# An antibody Fv against glycine cleavage system H protein

The Fv covered a mixed surface of glycine cleavage system H protein: a largely nonpolar helix face, neighbouring strands with acidic and hydrophobic side chains, and a loop bearing a lysine. All structures and binding outcomes described here were computed, not measured.

Target sequence: MTTMYTPDHEWINIEDHEAATVGITLHAQDALGDVVFVDLPEVGRSFKKGEVAGVVESVKAAADIYMPVSGEVVEVNEALRADPSLANSDPLGNGWFFKVHVADMAEFEQLMDGPAYDVLVKNG

Starting design: VH: QVQLVQSGAEVKKPGASVKVSCKGSGYNFNPYRIHWVRQAPGQRLEWIGEIRYHNDITKYNQKFKGRVTLTVDISASTAYMELSSLRSEDTAVYYCARVHYSLATGELEVIWGQGTLVTVSS VL: DVVMTQSPLSLPVTPGEPASISCRSSQSLLDSNGNNDLNWYLQKPGQSPQLLIYGALKRASGVPDRFSGSGSGTDFTLKISRVEAEDVGVYYCMQDLEYPYTFGQGTKVEIK

The two are predicted to dock like this:
Amino acid sequence: MTTMYTPDHEWINIEDHEAATVGITLHAQDALGDVVFVDLPEVGRSFKKGEVAGVVESVKAAADIYMPVSGEVVEVNEALRADPSLANSDPLGNGWFFKVHVADMAEFEQLMDGPAYDVLVKNG
Amino acid sequence: QVQLVQSGAEVKKPGASVKVSCKGSGYNFNPYRIHWVRQAPGQRLEWIGEIRYHNDITKYNQKFKGRVTLTVDISASTAYMELSSLRSEDTAVYYCARVHYSLATGELEVIWGQGTLVTVSS
Amino acid sequence: DVVMTQSPLSLPVTPGEPASISCRSSQSLLDSNGNNDLNWYLQKPGQSPQLLIYGALKRASGVPDRFSGSGSGTDFTLKISRVEAEDVGVYYCMQDLEYPYTFGQGTKVEIK
């Protein structure tokens, strides 16, 4: 299991190369505050890396969730849609957003690993 | 880069209606959270309302109750403000603004349209 | 409605010198999360407003570090550590704690 990170504070975790899970980091949910709504992508839709794949909305503002790698959405978290506070209470677990069939593994390999992401967060 | 482009200036008579458009452009733009603000000549900014499209939530300044309607056409990336029963005191520049939180920078971004002058005169 | 009162309403400045603008609200702007829902905007001549400071303290994207916000509760200050010619315009404080959101009268900053 390998977890990589984006500068936009998404995490992507791959346990096999056909599906990867995407969510927001502890840092992201803390910065957003109380999440009240999520707009998850449609299953079957393909996105390019960096394209907006979803929206997370807190009380004061909406934030875009960018696709970490190019790929096709194969599953969305219906529990998160029903209870957006999961993004705050369990962002790394039950608060996952969607699953992606990765089109280009080179894009995944170019993301930040845990130590690189820790440096980003510490300097922010 | 994201921009908001508003419809052109309007001249209206008292009692008429005006509908101002606010079109977003740029890669990955979405108009999910749009505010409307006006500024009468020489006066302070005045908040009209907000629309949060995906929550189907609209909030209006009570001063405009019954006269303002905010809508969004997602497929056109365009927000609209309609103000009815116009009066001379409604003469102002009307602005749209998108409020967005950037997770990358940890900063709030507010993108404003260029403004639309609405003149109400008999 | 929450009334926002700015002082001064006109502020002539010399480039390179500091400037300070005060904003007072008719009620506390502290929200349930412990943040102050107070924002500062600049409207340059002939332009739309632009966000400078949000949450009383935080600079918006792209805002130079010569701009800083301070204060809590009902009393807030915007400071410009060293005024530049491009800083001229009207500065507004704005509260987004309670509907309707409201702005101060504006402070016109101009080169003397």

HC and LC mark the binder's heavy and light chains, each numbered sequentially. Each mutant was made from, and compared with, the best design so far, called the reference.

## The CDR3 loops

HC L103Y replaced a leucine that lay against target A28, L32 and A63 and hydrogen-bonded through its backbone to target H9. Computed binding went down sharply. No reliable pose emerged, so crowding by the larger ring is only a possible explanation.

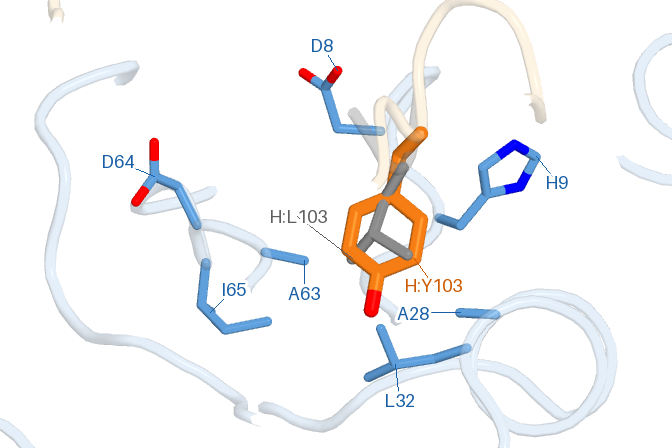
HC L103Y near target H9, A28, L32 and A63, with the old side chain gray, the new one orange and target residues blue. These views use one predicted model apiece and draw its polar contacts as dashes; some don't hold up in repeat predictions, and the text doesn't count them.

LC D96S changed an aspartate whose backbone hydrogen-bonded to target K60. The mutant was predicted to bind worse. Serine only grazed that lysine, and HC Y101 lost contact with target A63. A negative charge beside the lysine probably helped.

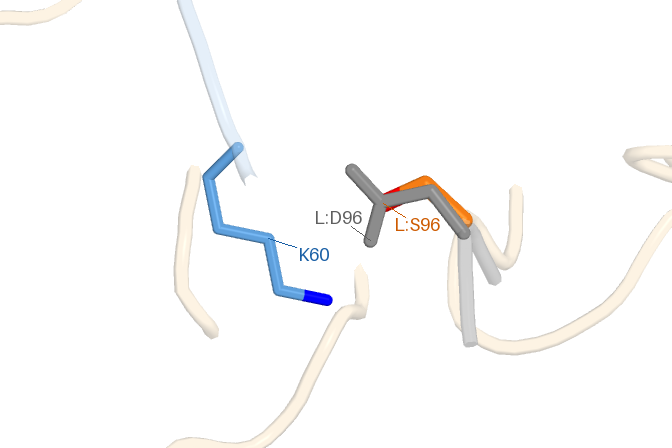
LC D96S beside target K60.

## The heavy-chain loops across the strands

HC N28K removed an asparagine that hydrogen-bonded to the backbone of target G50 and V52 and touched target E51 and V52. Predicted binding was reduced. Lysine kept only the contact with target V52, while HC N30 and H100 lost their hydrogen bonds to target D64. The short amide apparently fitted this backbone better than a long, charged chain.

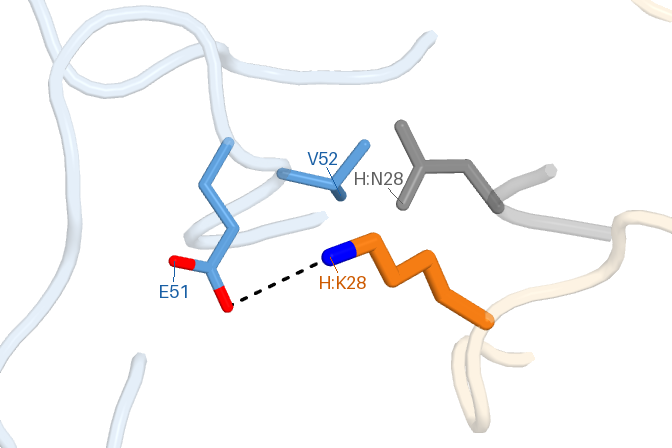
HC N28K near target E51 and V52, with the old binder superimposed on the new pose.

HC N28R changed the same asparagine, together with HC R52N, which replaced an arginine salt-bridged to target E57. This mutant was expected to be a weaker binder. HC R28 rested on target Y66, HC N52 hydrogen-bonded to target E57, and HC R33 lost its hold on target K60 and A61. Losing either the backbone bonds or the salt bridge could have been responsible.

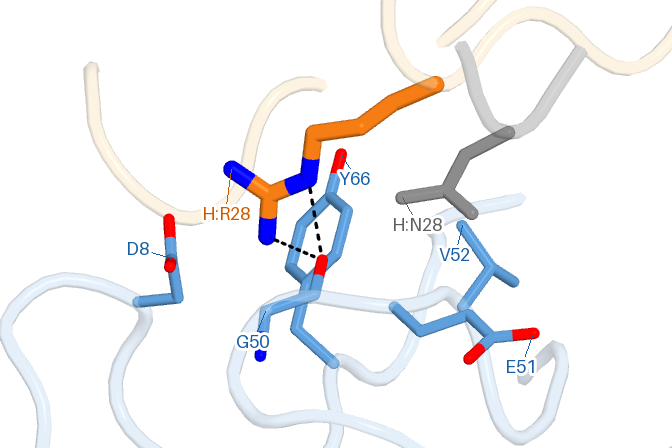
HC N28R with target G50, E51, V52 and Y66.

HC V99Q and HC Y101W came together. The valine had only brushed target K60, A61 and A62; the tyrosine had covered target A31, L32 and A63 and shared a backbone hydrogen bond with target A62. Predicted binding was greatly reduced. Without a dependable pose, the contacts offered no explanation, and neither substitution could be singled out.

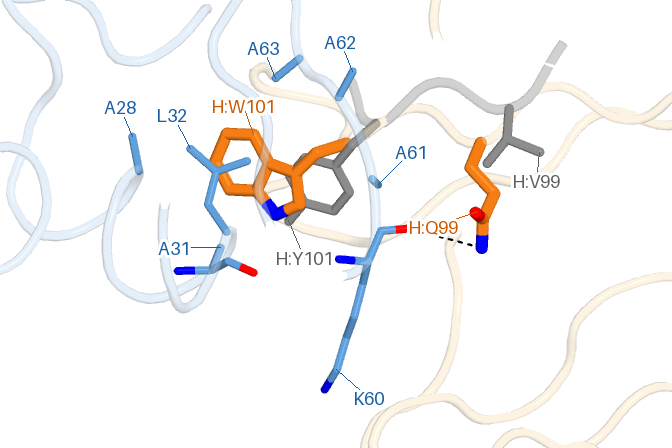
HC V99Q and Y101W near target A31, L32 and K60 to A63.

HC N55R replaced an asparagine that touched target F37 and hydrogen-bonded to target E57. Computed binding went up, and this mutant succeeded the starting design as the reference. Arginine lay against both residues and formed a salt bridge with the glutamate, suggesting that its reach and charge suited the site. HC H54 also gained contact with target V55, and HC Y101 a hydrogen bond to the backbone of target A31.

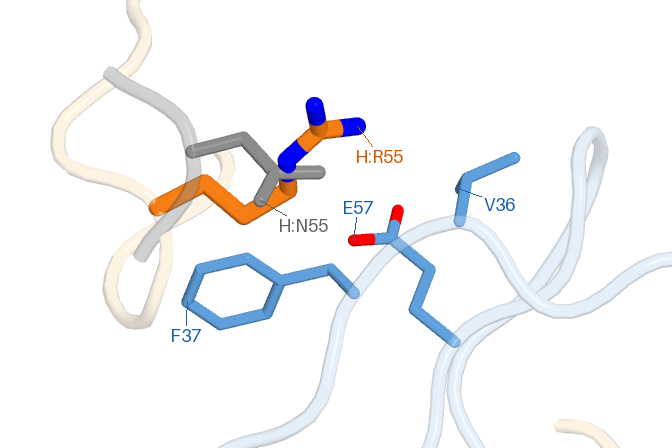
HC N55R with target V36, F37 and E57.

HC N30W removed an asparagine hydrogen-bonded to target D64. The mutant was predicted to bind worse. Tryptophan leaned on target V52 instead, and HC H54 and R55 lost some packing. The new nonpolar contact apparently did not repay those losses.

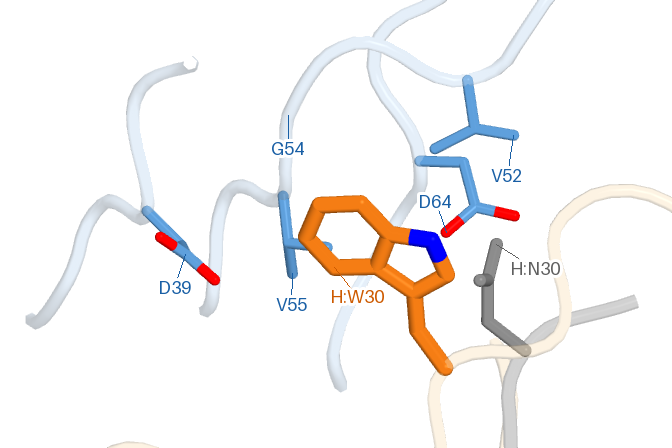
HC N30W near target V52, V55 and D64.

HC N30P put proline in place of that same partner of target D64. Computed binding fell steeply. Proline made no lasting target contact, and HC N28 lost interactions with target G50 and V52. Its constrained backbone may have distorted CDR-H1.

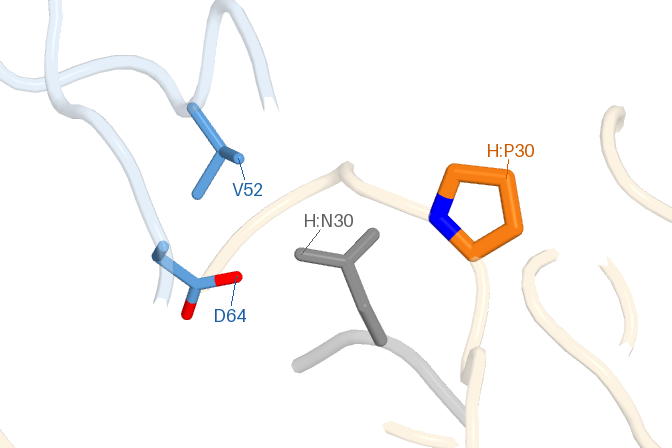
HC N30P with target V52 and D64.

## CDR-H3 at the helix

HC Y101Q replaced a tyrosine that touched target A31, L32, A61 and A63 and bonded to the backbone of target A31 and A62. Predicted binding was essentially unchanged, and the reference kept tyrosine. Glutamine preserved both hydrogen bonds and the contact with target L32. New bonds elsewhere, from HC A104 to target H9 and LC N33 to target D34, may have offset the lost packing.

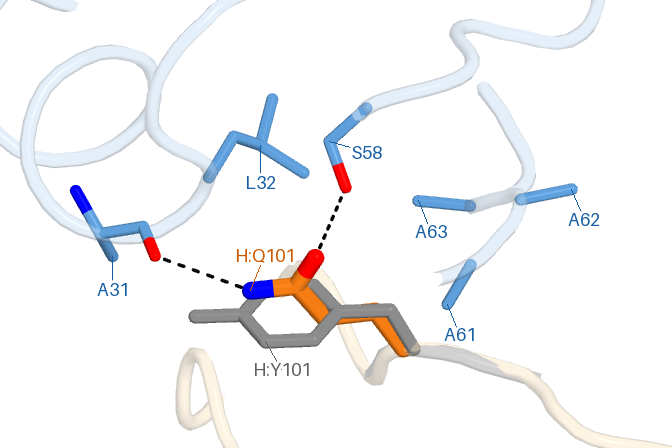
HC Y101Q near target A31, L32, A62 and A63.

HC G106L added a side chain where glycine had made no consistent target contact. Predicted binding was greatly improved, and the substitution joined HC N55R in the reference. Leucine nestled against target H9, H27, A28 and A31, probably burying surface that had been left uncovered. HC Y32 and R33 gained hydrogen bonds, although HC N28 and R55 lost some contacts.

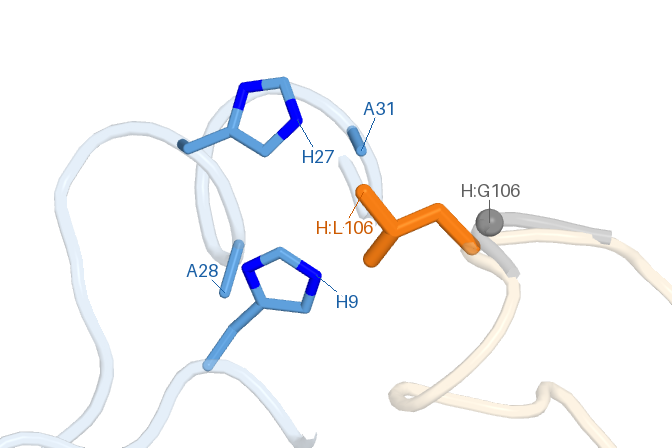
HC G106L with target H9, H27, A28 and A31.

HC L106N exchanged that leucine, seated on the helix and target H9, for a polar residue of similar size. The result was expected to be a much weaker binder. Asparagine touched only target A31, and HC N30 and Y32 lost their bonds to target D64. This supported a need for nonpolar bulk here.

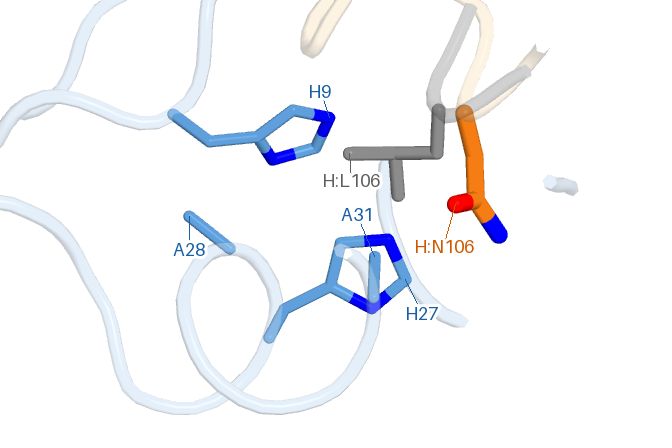
HC L106N with target H9, H27, A28 and A31.

## The nonpolar patches and the lysine loop

HC H54L was paired with HC Y101F. The histidine had touched target F37 and hydrogen-bonded to target E57; the tyrosine had touched target L32 and A63 and bonded to the backbone of target A31 and A62. The mutant was predicted to bind better and became the reference. HC L54 spread across target F37, D39 and V55, while HC F101 covered target A31, L32 and A63 and kept the bond to target A62. Better nonpolar packing may have outweighed the lost polar contacts, including the salt bridge from HC R55 to target E57.

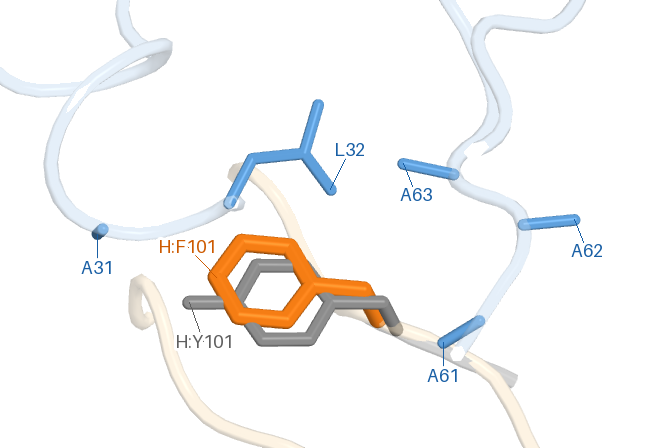
HC Y101F near target A31, L32, A62 and A63.

HC F101Y restored the hydroxyl to the ring lying on target A31, L32 and A63, leaving HC L54 in place. Computed binding went down. Tyrosine regained the hydrogen bond to target A31 but lost contact with target A63, so its polar tip may have compromised the ring's seating. Phenylalanine thus contributed in this background; HC H54L was never tested alone.

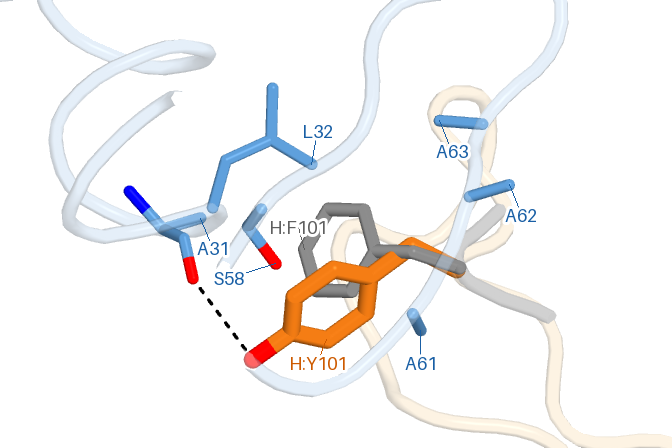
HC F101Y near target A31, L32, A62 and A63.

HC R33F removed an arginine that salt-bridged to target E57, bonded to the backbone of target S58, V59 and K60, and lay along that lysine. Predicted binding stayed about the same, and the reference kept arginine. Phenylalanine rested on target K60 and A61, and HC R52 gained a bond to the backbone of target V59, which together may have compensated.

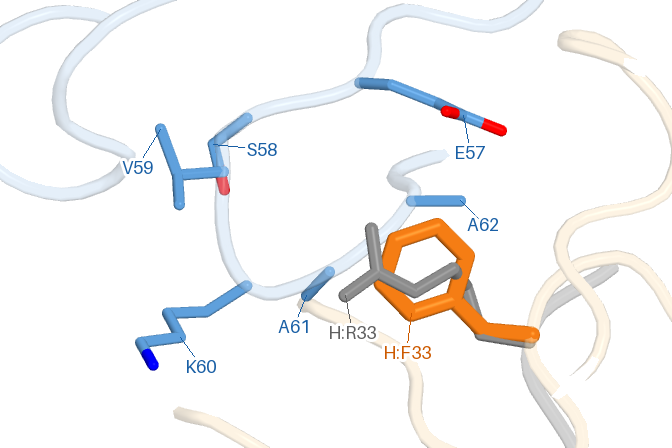
HC R33F beside target E57 to A62.

## The whole interface

The best design carried HC H54L, N55R, Y101F and G106L. It was predicted to bind far better than the starting design, with a confidently modelled interface.

Final design: VH: QVQLVQSGAEVKKPGASVKVSCKGSGYNFNPYRIHWVRQAPGQRLEWIGEIRYLRDITKYNQKFKGRVTLTVDISASTAYMELSSLRSEDTAVYYCARVHFSLATLELEVIWGQGTLVTVSS VL: DVVMTQSPLSLPVTPGEPASISCRSSQSLLDSNGNNDLNWYLQKPGQSPQLLIYGALKRASGVPDRFSGSGSGTDFTLKISRVEAEDVGVYYCMQDLEYPYTFGQGTKVEIK

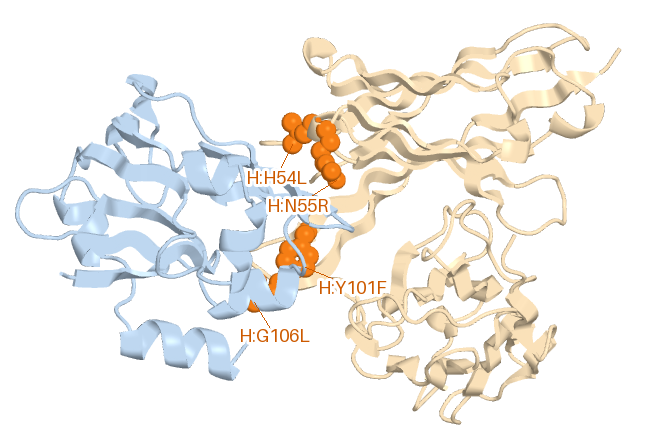
The final complex, with the target pale blue, the binder pale orange and side chains differing from the start as orange spheres.

The predictions favored nonpolar CDR-H3 side chains over the target's helix and adjacent strands: above all HC L106, along with HC F101 and L103. The backbone bond from HC position 101 to target A62 persisted with tyrosine, glutamine and phenylalanine. Around target F37 and E57, they favored the long HC R55 and accepted the nonpolar HC L54. Target K60 was met by acidic LC D37 and D96, while HC position 33 tolerated either arginine or phenylalanine.

They disfavored glycine or asparagine at HC 106, tyrosine at HC 103, serine at LC 96, and the HC V99Q and Y101W pair. In CDR-H1, they favored keeping the small asparagines and avoiding long basic residues at HC 28 and tryptophan or, especially, proline at HC 30.